Mutating a nanobody against endoribonuclease L-PSP

The target was endoribonuclease L-PSP from Methanoculleus, possibly a single domain of the protein, and the binder was a nanobody. All structures and binding changes described here came from computer predictions, with nothing measured at the bench.

Target sequence: MSGQIGLDPATGTLLDTVEGEARQAMENPWAVLLEAGLDFSDAVQTRIYLPDLANFETVNAVYAAYFEEPFPVRSTVEISALPRGARVEIEMIARVR

Starting nanobody: QVQLQESGGGLVQAGGSLRLSCAASGRTISDYIMGWFRQAPGKEREFVATIGAFGGVAYYTDSVKGRFTISRDNAKNTVYLQMNSLKPDDTAVYYCAAVPIGASRGVRADSYYYWGQGTQVTVSS

Computed backbone of the complex, before any changes:
Amino acid sequence: MSGQIGLDPATGTLLDTVEGEARQAMENPWAVLLEAGLDFSDAVQTRIYLPDLANFETVNAVYAAYFEEPFPVRSTVEISALPRGARVEIEMIARVR
Amino acid sequence: QVQLQESGGGLVQAGGSLRLSCAASGRTISDYIMGWFRQAPGKEREFVATIGAFGGVAYYTDSVKGRFTISRDNAKNTVYLQMNSLKPDDTAVYYCAAVPIGASRGVRADSYYYWGQGTQVTVSS
Repeated sequence: MSGQIGLDPATGTLLDTVEGEARQAMENPWAVLLEAGLDFSDAVQTRIYLPDLANFETVNAVYAAYFEEPFPVRSTVEISALPRGARVEIEMIARVR
Repeated sequence: QVQLQESGGGLVQAGGSLRLSCAASGRTISDYIMGWFRQAPGKEREFVATIGAFGGVAYYTDSVKGRFTISRDNAKNTVYLQMNSLKPDDTAVYYCAAVPIGASRGVRADSYYYWGQGTQVTVSS
């Protein structure tokens, strides 16, 4: 799965808050997972890209709500910038069941 | 515990439209993935549409793509299914369903924890 930023698919604009961006970035790839017969429970690896690590706790709280044990392997990477001024990008790798 | 009540079903001619509503109570649906399923007589319950907790991302079964739209209003604790260009094959009892976002495991009926009682949709030729 390629990385996703928190664009509202109806408006094409970023959500107003870091929390909103994170929630939308989690859900934007969701339809692709469902088309493959999968869901978040099939994620085995995730990567979170943050321009500002001060947002880590907020983003982590949103991210964790989408998974139950066993959790995917996660890494968090500080970067200089994301497209469109986004504050978070989330990348997932899922395994076929 | 979430309780779900569908409404808006009825009899409609082919080519017509209906809007189904699913009112939730007991808990807010803001952390739930919501879906619509349907069951025609003598058939297994089949997936129709699902929508993410934020309401921005939806997924549909192929036979309804472009005709049906799922939406949600978290402030009203309600999910909707707008059904346009209805066909006789859409005749079924329509069920609203919910599952917490962390527990979702695809579009199968057994992925959903909570169910409404259903509302009948009948499309005449």

Residues are numbered sequentially along each chain, not by an antibody convention. In the starting model, CDR2 lay along a target helix. The nanobody's A53 and F54 hydrogen-bonded through their backbones to target E27, and F54 rested against R23 and Q24. Further along, binder V57 covered E27, N28 and A31, while Y59 lay against L34 and hydrogen-bonded to E35. The target's W30 was met by I33 of CDR1 and T50 of CDR2.

In CDR3, I101 touched target A65 and Y66, and G102 made a backbone hydrogen bond with A65. Binder S104 and the backbone of G106 hydrogen-bonded to target D39, R105 leaned on S41, and V107 reached L34. Each mutant was compared with the parent sequence, meaning the best design up to that point.

1. Under V99->K, predicted affinity for the target went down. V99, in CDR3, had made no steady contact with the target, yet the mutant could not be placed reliably. The contacts do not explain this, though the valine may have supported the loop's shape. The parent sequence was kept.

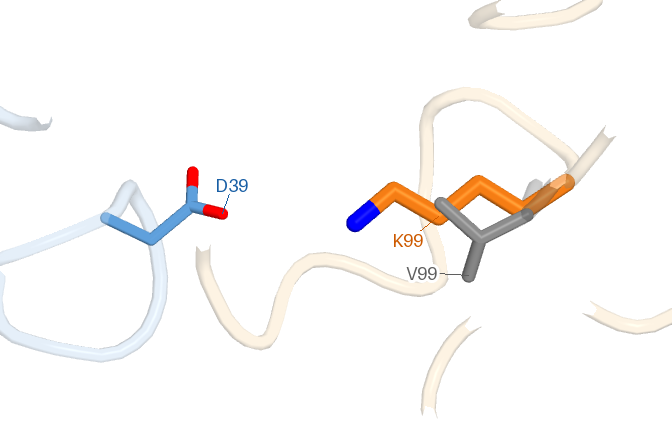
V99->K with target D39, showing the old side chain in gray, the new one in orange and the target in blue. Only one of the repeated predictions is pictured each time, with dashes for its possible hydrogen bonds; the discussion ignores those that don't recur across predictions.

2. The mutant carrying G52->L and V57->H in CDR2 was expected to bind far more weakly than the parent sequence. G52 had only grazed target E27 and W30, whereas V57 had sat against the helix. No dependable complex emerged, and the pair was dropped. Histidine may have fitted the valine's spot poorly, but either mutation could have been responsible.

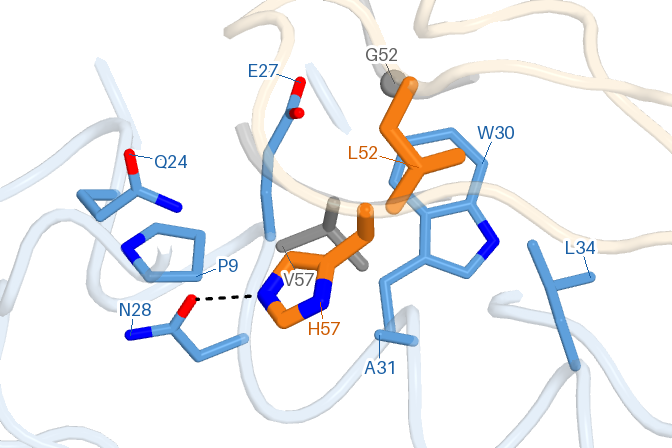
G52->L and V57->H with target E27, N28, W30 and A31.

3. For predicted binding, S104->D was very harmful. The CDR3 serine had hydrogen-bonded to target D39, and with aspartate there the binding mode became uncertain. Exchanging a hydroxyl for a carboxylate probably removed a hydrogen-bond donor and brought like charges together. Serine stayed.

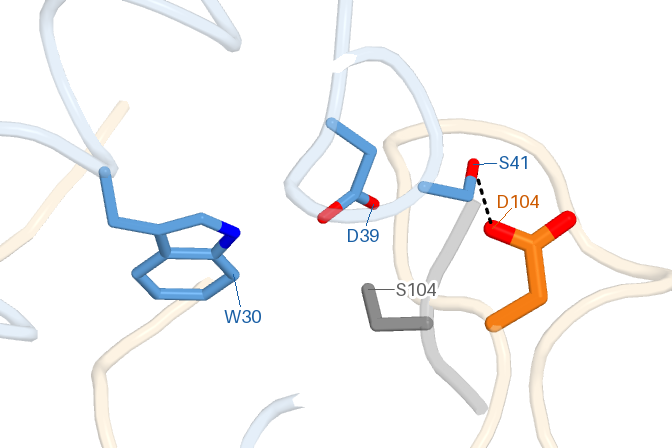
S104->D with target W30, D39 and S41.

4. The computed affinity of the mutant with G52->R and G106->S came out far behind the parent's. G52 had lain at the edge of target E27 and W30, and the backbone of G106 had bonded to D39. The mutant had no well-defined position on the target and was discarded. Arginine may have been awkward beside W30, or CDR3 may have needed glycine's flexibility.

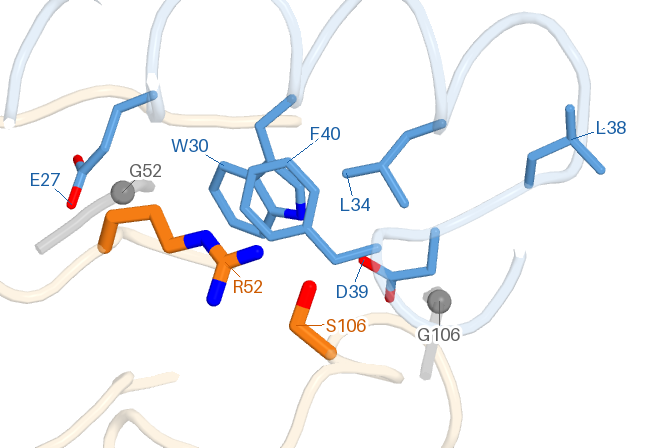
G52->R and G106->S with target E27, W30, D39 and F40.

5. Owing to T50->W and A103->Y, the modelled complex weakened sharply. T50 had rested against target W30, while A103 in CDR3 had merely brushed E68. With no trustworthy structure to inspect, crowding by one or both large rings was only a plausible guess. Neither mutation was kept.

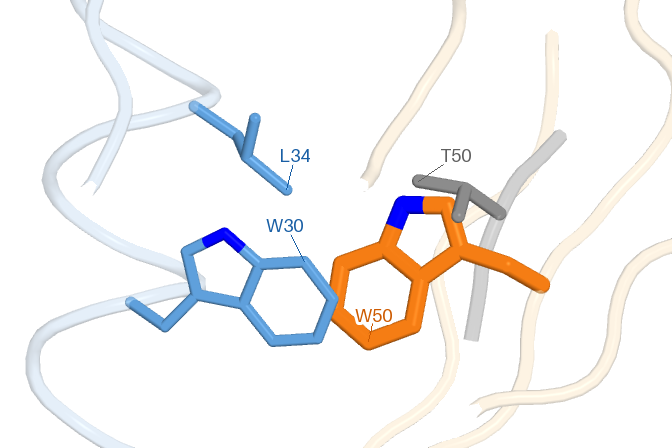
T50->W with target W30 and L34.

6. Under Y59->I, predicted affinity fell. The tyrosine had done double duty on the target helix, covering L34 with its ring and hydrogen-bonding to E35. Isoleucine is hydrophobic but shorter and has no hydroxyl, which may be why the mutant found no convincing fit. Tyrosine was retained.

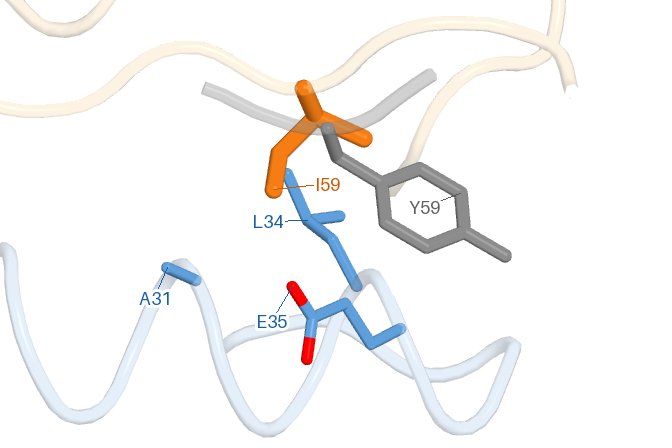
Y59->I with target A31, L34 and E35.

7. The mutant with F54->Q and G102->Y was expected to bind more strongly than the parent sequence. Q54 kept the phenylalanine's contacts with target R23 and Q24 and its backbone bond to E27, and a polar side chain seemed reasonable on that polar surface. Y102 gave up the glycine's backbone bond to A65 but lay against the target loop at F67 and E68. Binder Y59 also picked up A31. The added aromatic surface may have helped, although the mutations were not tested separately. Both entered the parent sequence.

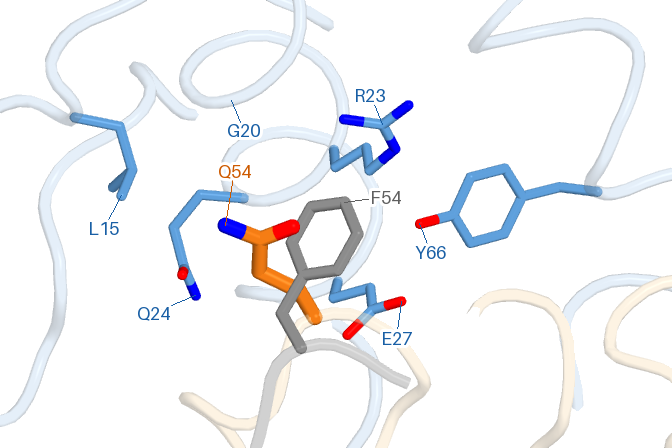
F54->Q with target R23, Q24 and E27.

8. For predicted binding, I33->V together with G56->R was beneficial. The smaller V33 still met target W30. G56 had hardly reached P9 and Q24, but R56 stretched across D8, P9 and Q24, forming a salt bridge with D8 and a hydrogen bond to Q24. Binder Y59 lost its contact with A31. The arginine's new interactions offered a likely explanation, without excluding a contribution from the valine. Both mutations were carried forward.

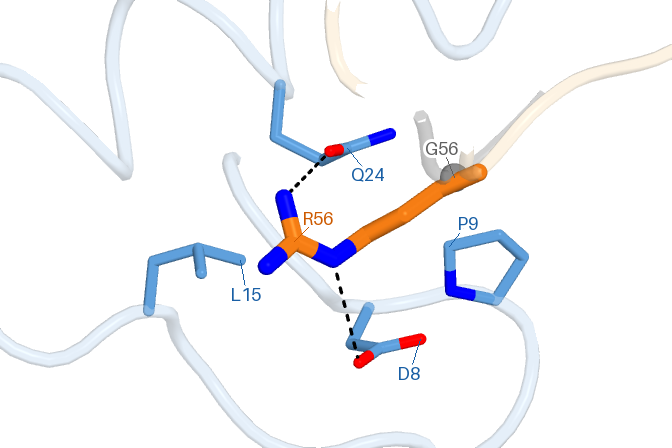
G56->R with target D8, P9, L15 and Q24.

9. The computed affinity of the mutant with V33->P and G106->T fell well short of the parent's. V33 had contacted target W30 and the G106 backbone had bonded to D39, but the mutant could not be docked with any certainty. Proline restricts the backbone, and threonine cannot adopt many conformations open to glycine, so either might have distorted a loop. The parent sequence stood.

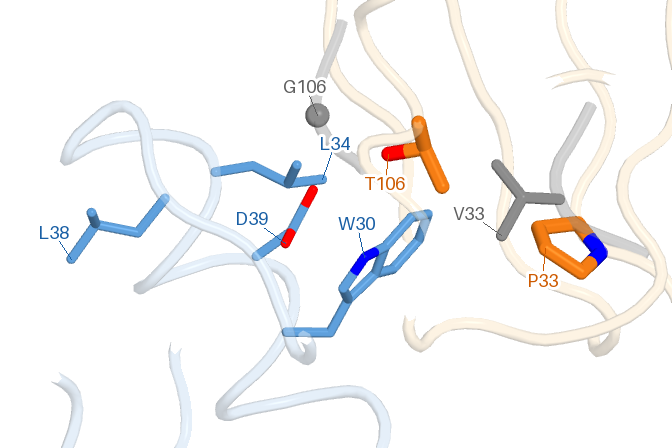
V33->P and G106->T with target W30, L34, L38 and D39.

10. Owing to V57->K, the predicted complex became much weaker. In the current parent, V57 sat against target W30, and the lysine mutant yielded no reliable arrangement. A long, charged side chain was probably a poor substitute for a compact hydrophobic one beside that ring, even with the acidic E27 nearby. Valine remained.

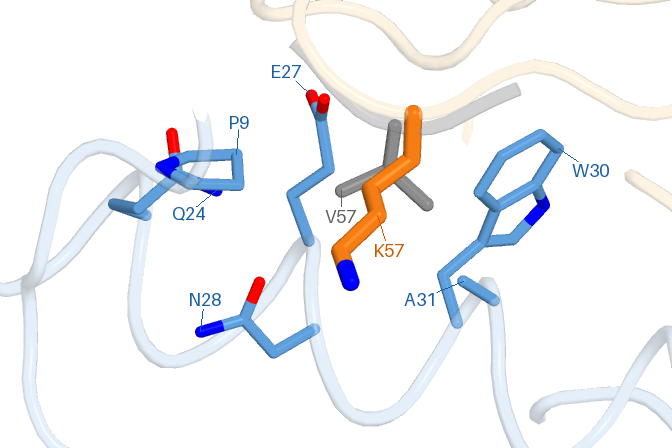
V57->K with target E27, N28, W30 and A31.

11. Under I51->K, modelled affinity dropped steeply. Both old and new side chains only skimmed target W30, and the changes appeared elsewhere. Binder V57 gained contact with E27, but Y59 lost its hydrogen bond to E35, and S104 and the R105 backbone lost theirs to D39. This isoleucine usually points into a nanobody's core, so a charge there may have shifted the binding loops. The mutation was rejected.

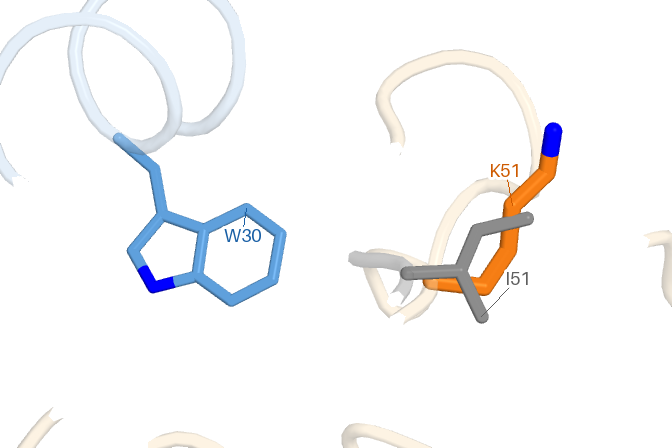
I51->K with target W30.

12. The mutant with Q54->W and R105->N was expected to bind far less well than the parent sequence. W54 kept the contacts with target R23 and E27, spread onto L15, G20 and Q24, and hydrogen-bonded to Q24. Binder V57 gained E27, but R56 lost its contact with P9 and its own bond to Q24. N105 preserved the backbone bond to D39 while giving up the arginine's contact with S41 and the salt bridge it made to E68 in this parent. The wider footprint apparently did not offset these losses, and neither mutation was adopted.

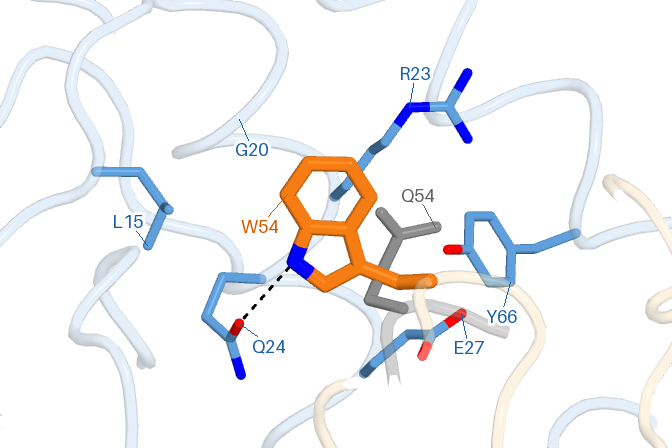
Q54->W with target L15, G20, R23, Q24 and E27.

13. For predicted binding, R56->Y with S104->R was highly detrimental. Y56 still covered target D8, P9 and Q24 and added L15, but lacked the salt bridge and hydrogen bond. R104 left D39, lying instead against W30, F40 and Y66 and bonding to the M26 backbone. Binder Q54 gained a hydrogen bond to Q24, but Y59 lost its bond to E35, and R105 lost its links to D39 and E68. Losing these polar anchors probably outweighed the new packing. The parent sequence was unchanged.

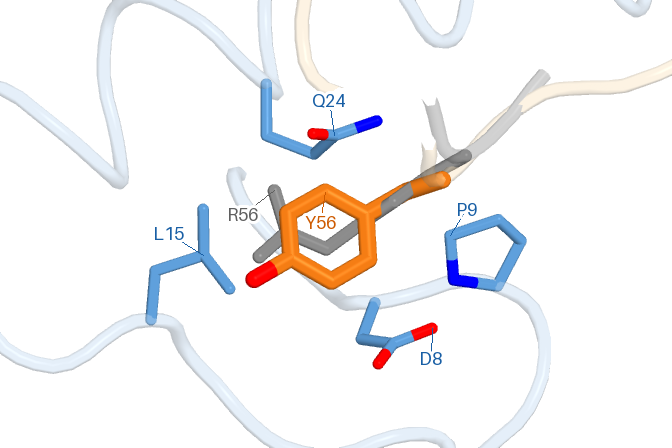
R56->Y with target D8, P9, L15 and Q24.

14. The computed affinity of the mutant with V33->Y and G52->I trailed the parent's by a wide margin. V33 had pressed against target W30, and G52 had lightly touched W30 and E27. No credible complex was obtained, perhaps because enlarging both residues crowded the same tryptophan. The pair was set aside.

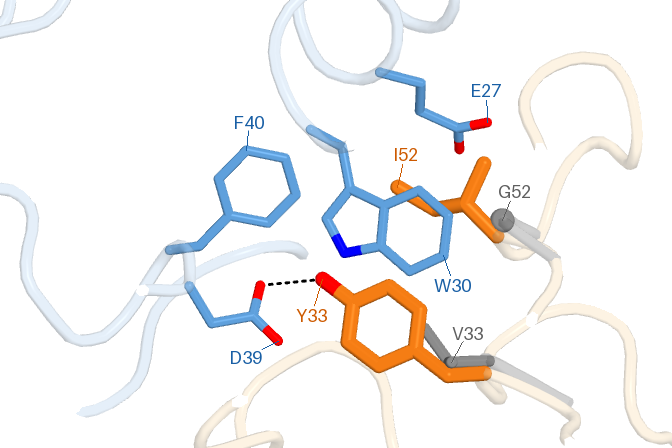
V33->Y and G52->I with target E27, W30, D39 and F40.

15. Owing to G52->I alone, the modelled complex strengthened. Isoleucine settled against target E27, W30 and F40, apparently filling a largely hydrophobic space that glycine had left empty. Binder I101 exchanged A65 for F40, and A53 lost its backbone bond to E27. This result implicated V33->Y in the previous mutant's decline, at least when combined with I52. It also suggested that the earlier leucine and arginine mutants had suffered from side-chain shape, charge or their partner mutations, rather than a need for glycine. G52->I joined the parent sequence.

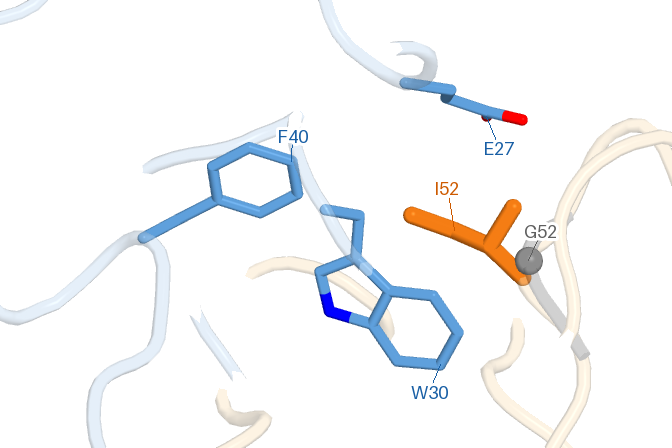
G52->I with target E27, W30 and F40.

16. Under R56->Y and S104->Y, predicted affinity went down drastically. R56 had formed a salt bridge with target D8 and a hydrogen bond to Q24, and S104 had bonded to D39. The mutant's placement was too uncertain to assign new contacts. Losing the charge at position 56, adding bulk at 104, or both may have been responsible. The parent sequence was kept.

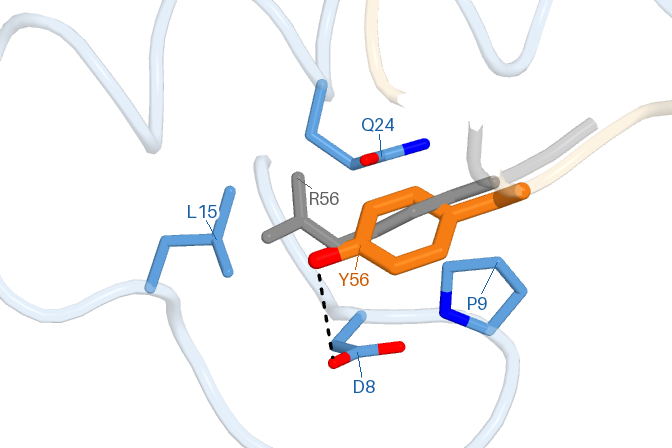
R56->Y with target D8, P9, L15 and Q24.

The best design overall was mutant 15, carrying I33->V, G52->I, F54->Q, G56->R and G102->Y. It was predicted to bind far better than the starting nanobody, and its interface was modelled with confidence.

Final nanobody: QVQLQESGGGLVQAGGSLRLSCAASGRTISDYVMGWFRQAPGKEREFVATIIAQGRVAYYTDSVKGRFTISRDNAKNTVYLQMNSLKPDDTAVYYCAAVPIYASRGVRADSYYYWGQGTQVTVSS

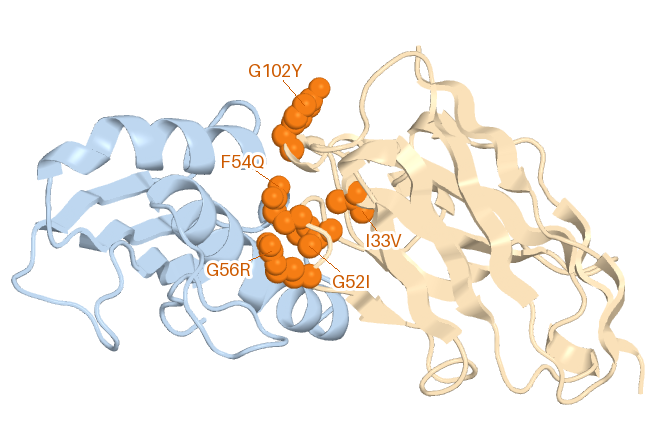
The whole final complex, with the target in pale blue, the binder in pale orange and the side chains that differ from the start as orange spheres.

The predictions favored compact, mostly hydrophobic side chains around target W30: valine at binder positions 33 and 57, threonine at 50, and isoleucine at 52, which joined I101 against target F40. Around this center, they favored partners for the target's acidic residues: R56 for D8, Y59 for E35, R105 for E68, and the small donor S104 with the backbones of R105 and G106 for D39. The preferred design also had a polar Q54 by target R23 and E27 and an aromatic Y102 against F67 and E68, though these arrived only as a pair.

Single mutations argued against lysine at binder positions 51, 57 and 99, aspartate at 104, and isoleucine in place of Y59. Paired mutations cautioned, less directly, against large aromatics at 33 and 50, bulk at 104, and replacing R56, R105 or G106. Extra packing was favored when it filled space beside the target's aromatic rings, and disfavored when it came at the cost of the salt bridges and hydrogen bonds to D8, E35, D39 and E68.